The target was a nucleotidyltransferase from Actinomycetota.

Target sequence: MNAPRPALVEQGFDGAPRVVNRQLVAVVREEWRVVDRWWTEEPVDRRYFDVVLESGQNVCVYRDQEASSWFTQNA

Starting antibody Fv, numbered sequentially along each chain: VH: EVTLKESGPALVKPTQTLTLTCTFSGFSLSTSSYAVGWIRQPPGKALEWLANINSEDQKAYNPSLKNRLTISKDTSKNQVVLTMTNMDPVDTATYYCARYHGLYDTVWGQGTMVTVSS VL: DIQMTQSPSSLSASVGDRVTITCLASEDISKILAWYQQKPGKAPKLLIYAASFLKSGVPSRFSGSGSGTDYTLTISSLQPEDFATYYCQQYYSDSWTFGGGTKVEIK

Co-folded model of the target and the binder:
């Protein structure tokens, strides 16, 4: 069970993360979007990226599209 | 496999408007993060970036050419379109489209040669 | 706008030589730089991304380094297939720019 943590992310013009918590993103392995509960007061609209950082660490990051904020999450 | 193909006229007269289309296969413009750019190369000369458009329809243009360029996309046709006005013989070049996704994932078209001559 | 100054514009070298090509950015681009190889009649091929990461399938004789404004591409032992034109490109800004190119020719 992993809980999301706030993350500092710099995003490229293409919308992909370039830097996650001061580490360069060496590879974006996968990207997907989750859209749910759009009819409620707590909608979910997230874009996820499975990345490999320059350290070799694998992390999952997502952007909450409504709040324009980023989080890390380990599988 | 993602592929890109440029299409448009091979010959354009001076002052005319050039319209180039980049058509994508193996990739949908409606579903992911990306940037698509146009780059040209005059014969024997360096690569020159022209314009970008991203998945959120934000655009950027080469400042020296911005008054002549328009980039747009038609997601229903899976196409990106470049329009360049007031063509001149110095604009003779091979025109490429390229799709970028992150710093590592770049795909280029084969290019299309456009000659500007009377 | 960020300008990329690439040098040399051309060089002559023999198979087996060590070749170094440089790119200077007009401002700090934080390693958001790519190196491309282009052969006549072909689209550019990505070699190095993020200044120093080797694209999959690219031979290990290619390497990149640098930070801030100063970047280099090195070919440790030039091979016959490496005679081509090389370009750097910054992706740091929304206005992407290429260096002027370096033509590597057989001596």
């Amino acid at each position: 069970m992993n809980a999301p943590r706030p993350a500092l992310v710099e995003q490229g013009f293409d919308g992909a993360p370039r830097v996650v918590n001061r580490q360069l993103v060496a590879v974006v392995r996968e990207e997907w979007r989750v859209v749910d509960r759009w009819w409620t007061e707590e909608p979910v609209d997230r874009r996820y990226f499975d990345v490999v950082l320059e350290s070799g660490q694998n992390v999952c990051v997502y952007r909450d599209q409504e709040a324009s904020s980023w989080f890390t999450q380990n599988a | 496999e993602v592929t890109l193909k440029e299409s448009g006229p091979a010959l354009v007269k001076p002052t005319q408007t050039l319209t180039l289309t980049c058509t994508f296969s193996g990739f949908s413009l409606s579903t992911s993060s990306y940037a698509v750019g146009w780059i040209r190369q005059p014969p024997g000369k360096a690569l020159e970036w022209l314009a970008n458009i991203n998945s959120e329809d934000q655009k950027a243009y080469n400042p020296s050419l911005k008054n002549r360029l328009t980039i747009s996309k038609d997601t229903s046709k899976n196409q990106v379109v470049l329009t360049m006005t007031n063509m001149d013989p110095v604009d003779t070049a091979t025109y490429y489209c390229a799709r970028y996704h992150g710093l590592y994932d770049t795909v280029w078209g084969q290019g299309t040669m456009v000659t500007v001559s009377s | 706008d960020i300008q990329m100054t690439q040098s040399p514009s051309s060089l002559s070298a023999s198979v087996g030589d060590r070749v170094t090509i440089t790119c200077l950015a007009s401002e700090d681009i934080s390693k958001i730089l790519a190196w491309y190889q282009q052969k006549p009649g072909k689209a550019p091929k990505l070699l190095i991304y993020a200044a120093s990461f080797l694209k999959s399938g690219v031979p290990s004789r290619f390497s990149g380094s640098g930070s801030g404004t100063d970047y280099t591409l090195t070919i440790s032992s030039l091979q016959p297939e490496d005679f081509a034109t090389y370009y750097c490109q910054q992706y740091y800004s929304d206005s992407w720019t290429f260096g002027g190119g370096t033509k590597v020719e057989i001596k």

All structures and binding effects here were computed rather than measured, and could be mistaken.

The first variant carried heavy Ser33→Arg in CDR-H1, and the predicted verdict was essentially unchanged binding. Serine had hydrogen-bonded to target Glu31. Arginine bonded to it through the backbone and lay against target Gly15, Glu31 and Arg47, but brought its positive charge close to target Arg47 and Arg63. Contacts appeared elsewhere, while the backbone bond between heavy Tyr34 and target Asp14 disappeared. Gains and costs may have cancelled, and serine stayed.

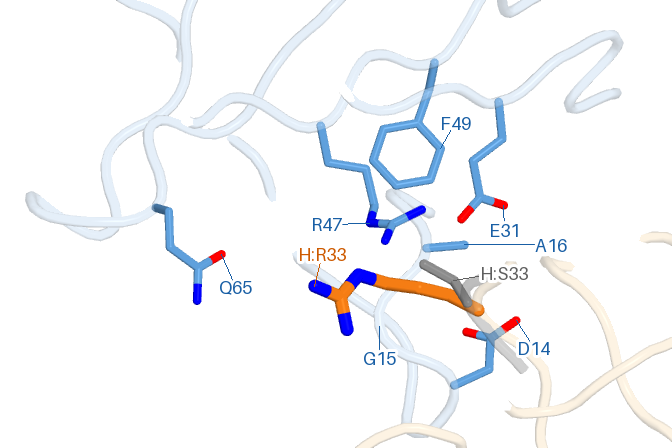
Heavy Ser33→Arg, with the old side chain gray, the new one orange, and target residues including Gly15, Glu31 and Arg47 blue. Only one of the repeated predictions is pictured each time, with dashes for its possible hydrogen bonds; some don't hold up in repeat predictions, and the text doesn't count them.

Modeling suggested that, upon heavy Asn54→Phe in CDR-H2, the binder lost affinity. Asparagine had both rested against target Phe13 and hydrogen-bonded to its backbone. Phenylalanine touched target Phe13 and Asp14 but could not supply that bond, and heavy Tyr34 and Ala35 lost their hold on the same loop. New polar contacts from heavy Ser55 and Glu56 apparently did not compensate, and the substitution was dropped.

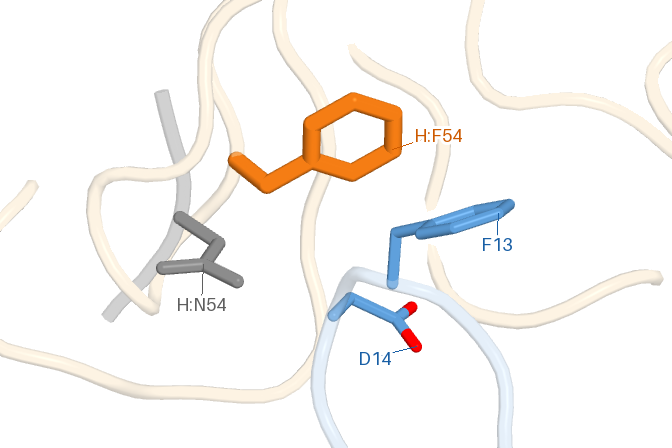
Heavy Asn54→Phe beside target Phe13 and Asp14.

For heavy Ser32→Gly/light Tyr91→Leu, the computed effect was favorable for binding. Heavy position 32, in CDR-H1, only grazed target Glu31 and Arg47 with either residue. Light position 91, in CDR-L3, went from a backbone hydrogen bond with target Arg18 to marginal contact, while heavy His101 gained packing against target Val28. These contacts did not clearly explain the gain, and neither substitution could be credited alone. The variant became the current lead.

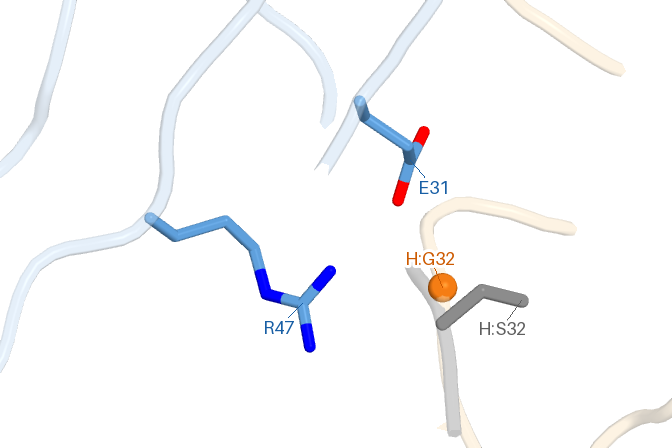
Heavy Ser32→Gly near target Glu31 and Arg47.

The predicted consequence of heavy Ala35→Arg/light Ile32→Met was greatly weakened binding. Methionine, in CDR-L1, kept isoleucine's contacts with target Arg18 and Leu24. In CDR-H1, the small alanine had fitted against target Phe13 and Asp14. Arginine bonded to the Phe13 backbone but left Asp14, and heavy Asn52, Asn54 and Gln58 all lost their packing against Phe13. Crowding by the long, charged side chain was a plausible cause, although it was never tested alone. Both substitutions were discarded.

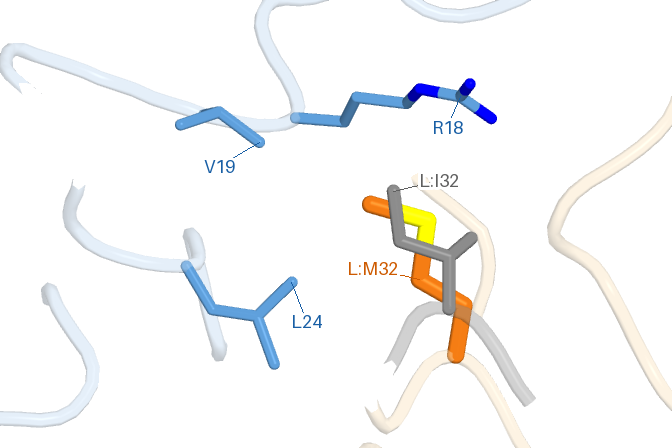
Light Ile32→Met with target Arg18, Val19 and Leu24.

Modeled affinity for heavy Tyr104→Asn, in CDR-H3, was improved. Tyrosine had engaged target Val27 and Val28 in the starting model, but in the current lead it merely brushed target Val25 and Ala26. Asparagine restored the packing against Val27 and the hydrogen bond to the Val28 backbone. A compact amide may have suited the exposed backbone of this strand better than a bulky ring. This variant became the current lead.

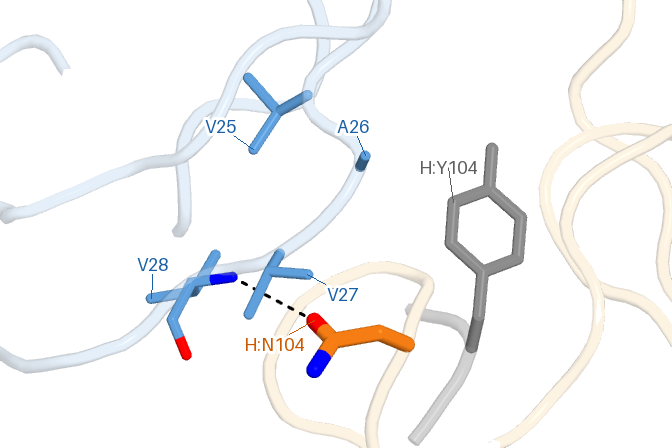
Heavy Tyr104→Asn alongside target Val25, Ala26, Val27 and Val28.

The computed verdict on heavy Ser33→Thr was little change in binding. In the current lead, serine sat against target Gly15 and Phe49 and bonded to target Glu31 through both backbone and side chain. Threonine, which also carries a hydroxyl, preserved all of this. Its extra packing against Glu31 brought no clear benefit, so serine remained.

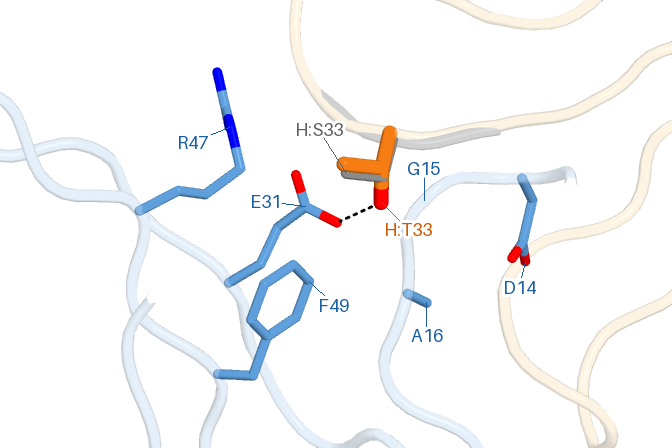
Heavy Ser33→Thr among target Gly15, Glu31 and Phe49.

Modeling suggested that, upon heavy Gln58→Asn in CDR-H2, the binder retained its affinity. Both amides leaned on target Phe13, so this contact seemed to tolerate a side chain one methylene shorter. Glutamine was kept.

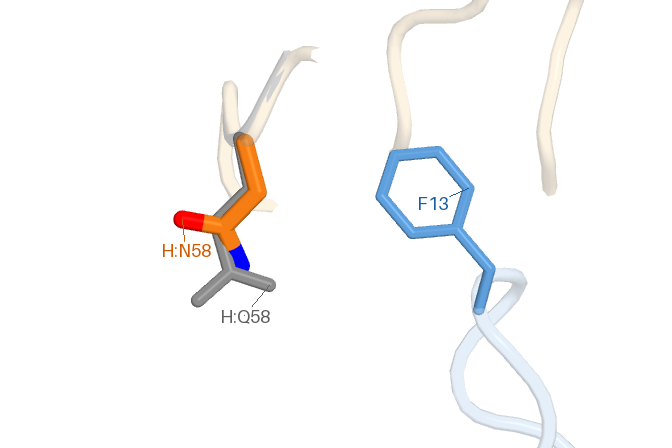
Heavy Gln58→Asn next to target Phe13.

For light Ala50→Leu in CDR-L2, the predicted effect was neutral. Alanine had scarcely reached target Leu24, whereas leucine made hydrophobic contact with both Leu24 and Ala26. Light Ile32 and Tyr49 also gained packing, but Tyr49 lost its hydrogen bond to the target Ala26 backbone. The added contact gave no evident advantage and was not carried forward.

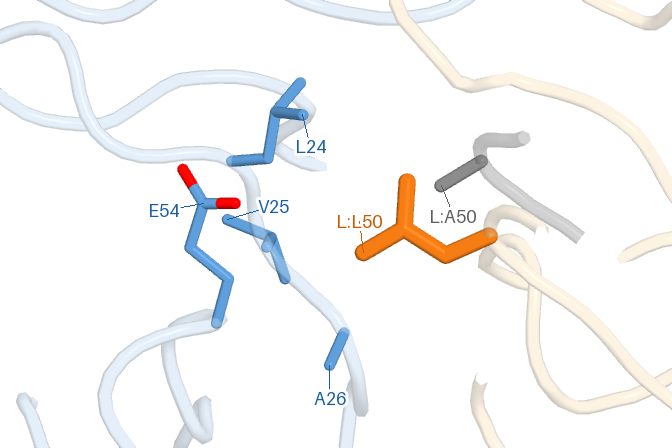
Light Ala50→Leu facing target Leu24, Val25 and Ala26.

The modeled consequence of heavy Ile53→Leu was preserved binding. Both isomers made only glancing contact with target Phe13, suggesting that this CDR-H2 side chain contributed little directly. The current lead stood.

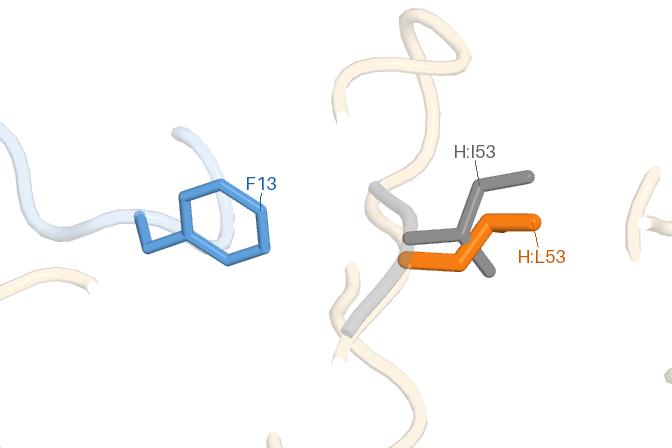
Heavy Ile53→Leu near target Phe13.

Predicted affinity for heavy Ser33→Gly/heavy Gly102→Glu was severely compromised. The variant could not be placed reliably on the target, so only the old contacts offered clues. Glycine at heavy 33 removed the hydroxyl that had bonded to target Glu31. In CDR-H3, heavy Gly102 had bonded through its backbone to target Asp14, so glutamate there might have added both crowding and charge repulsion. The two effects could not be separated, and neither substitution was kept.

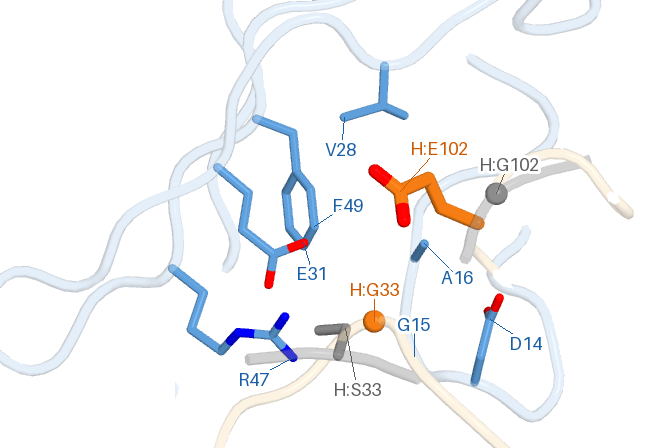
Heavy Ser33→Gly/heavy Gly102→Glu with target residues including Asp14, Gly15 and Glu31.

The predicted verdict on light Tyr49→Arg, a framework substitution, was reduced binding. Tyrosine had rested on target Ala26 and hydrogen-bonded to its backbone. Arginine kept the bond but lost the packing, while light Tyr92 gained contact with target Arg18. A flexible, charged side chain probably suited this nonpolar patch less well than a ring, and tyrosine stayed.

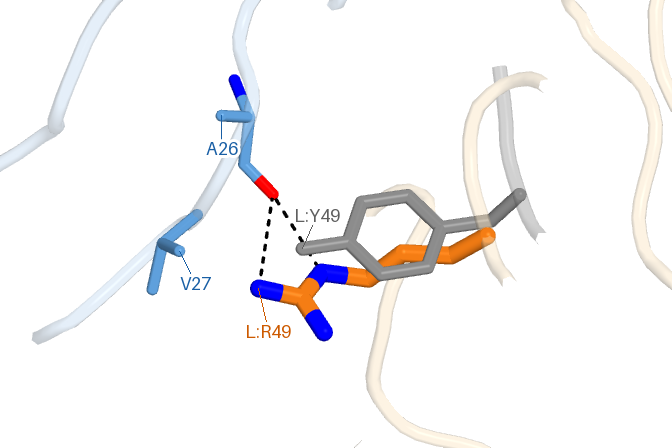
Light Tyr49→Arg beside target Ala26 and Val27.

Modeling suggested that, upon heavy Ile53→Thr, the binder kept about the same affinity. The smaller, more polar threonine skimmed target Phe13 just as isoleucine had, again pointing to a peripheral position. It was not adopted.

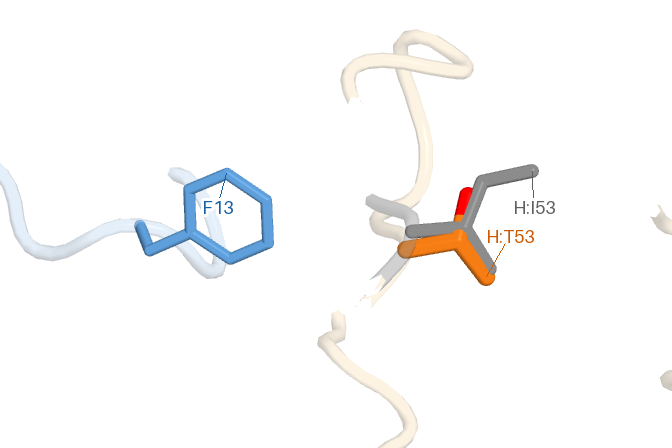
Heavy Ile53→Thr near target Phe13.

For light Tyr49→Trp/light Ala50→Ile, the computed effect was neutral. Tryptophan preserved the hydrogen bond to the target Ala26 backbone but, like arginine, gave up the packing. This time isoleucine covered target Leu24 and Ala26, and light Ile32 also reached Leu24. Those contacts may have made up the difference, or tryptophan may simply have been better tolerated than a charge. The current lead was retained.

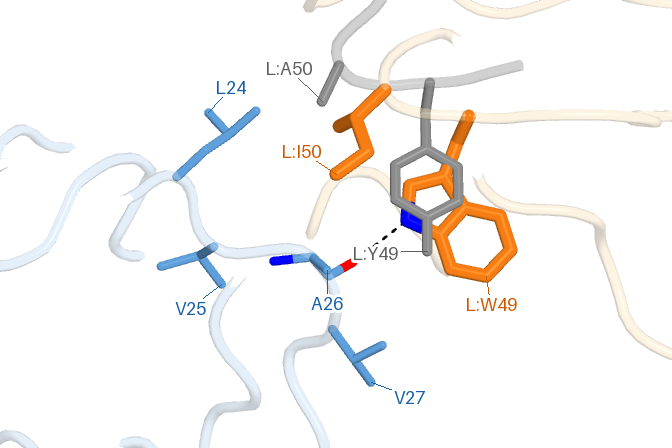
Light Tyr49→Trp/light Ala50→Ile along target Leu24 to Val27.

The predicted consequence of heavy Ser33→Tyr/light Ala50→Ile was preserved binding. Tyrosine exchanged serine's hydrogen bonds for broader contact across target Gly15, Ala16, Val28, Glu31 and Phe49. Isoleucine again met target Leu24 and Ala26, while light Tyr49 lost its bond to Ala26. Extra packing may have balanced the lost hydrogen bonds, and the pair was set aside.

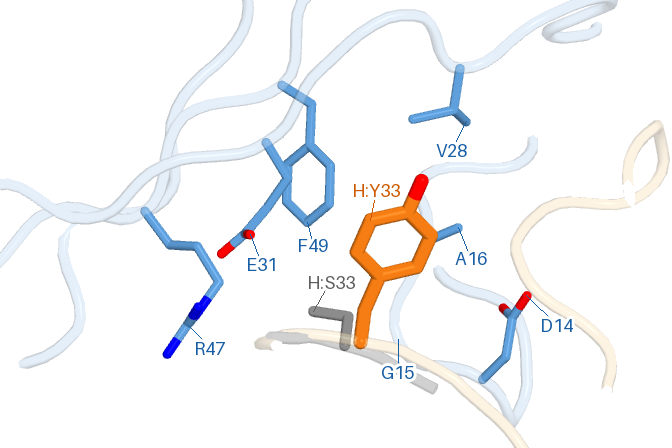
Heavy Ser33→Tyr among target Gly15, Ala16, Val28, Glu31 and Phe49.

Computed affinity for light Tyr92→Phe, in CDR-L3, was essentially unaltered. Both residues hydrogen-bonded to target Arg18 through their backbone, which probably explained why the ring hydroxyl was dispensable. Tyrosine remained.

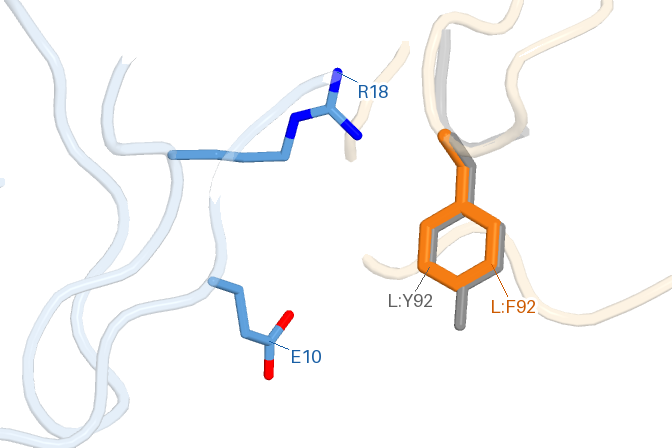
Light Tyr92→Phe with target Glu10 and Arg18.

The predicted verdict on light Trp96→Tyr, also in CDR-L3, was improved binding. Tryptophan had lain against target Phe13. Tyrosine kept that aromatic contact and added a hydrogen bond to target Arg18. Bridging the two residues apparently outweighed the loss of the bonds from light Tyr49 to target Ala26 and from light Tyr92 to Arg18. The substitution was carried forward.

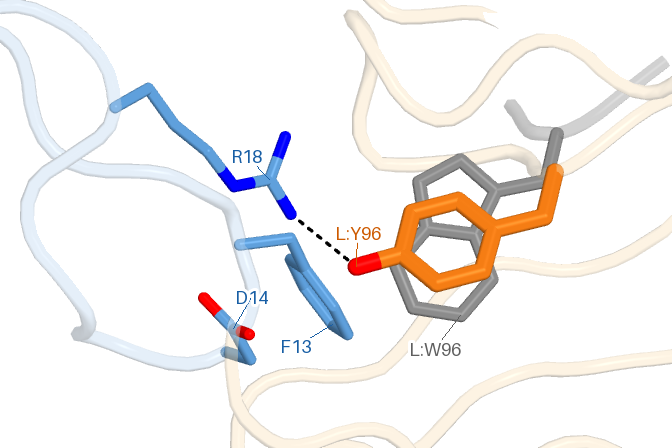
Light Trp96→Tyr with target Phe13, Asp14 and Arg18.

The best design overall combined heavy Ser32→Gly/heavy Tyr104→Asn/light Tyr91→Leu/light Trp96→Tyr. It was predicted to bind far better than the starting antibody, with a confidently modeled interface.

Final sequence: VH: EVTLKESGPALVKPTQTLTLTCTFSGFSLSTGSYAVGWIRQPPGKALEWLANINSEDQKAYNPSLKNRLTISKDTSKNQVVLTMTNMDPVDTATYYCARYHGLNDTVWGQGTMVTVSS VL: DIQMTQSPSSLSASVGDRVTITCLASEDISKILAWYQQKPGKAPKLLIYAASFLKSGVPSRFSGSGSGTDYTLTISSLQPEDFATYYCQQLYSDSYTFGGGTKVEIK

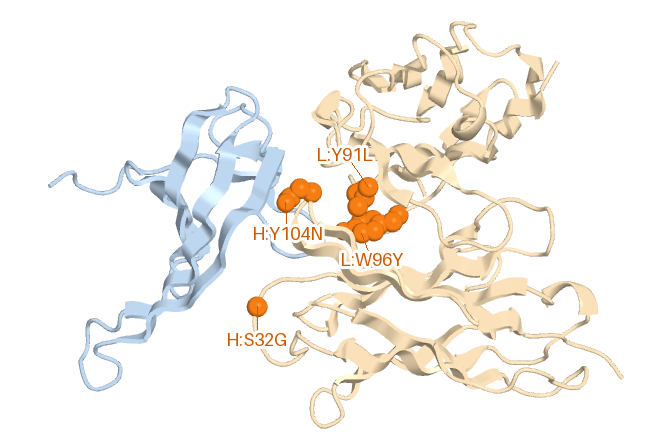
The whole final complex, with the target pale blue, the binder pale orange, and side chains that differ from the start as orange spheres.

Taken together, the predictions favored a close fit around target Phe13 and Asp14. That fit used a small alanine at heavy 35, a hydrogen-bonding amide at heavy 54, packing from heavy Asn52, heavy Gln58 and light Asp94, and backbone bonds from heavy Tyr34 and Gly102. At light 96, they favored a ring with a hydroxyl, able to engage both target Phe13 and Arg18. Heavy Gly32 and light Leu91 were favored as a pair, with the leucine backbone bonding to Arg18 in the final model.

Along target Ala26 to Val28, the models preferred a short amide at heavy 104 and an aromatic residue at light 49. Near target Glu31, serine sufficed at heavy 33, although several replacements were tolerated. Extra bulk at light 50 and modest changes at heavy 53, heavy 58 and light 92 offered no clear gain. The predictions argued against phenylalanine at heavy 54 and arginine at light 49 and, from paired substitutions only, against large charged residues at heavy 35 and 102.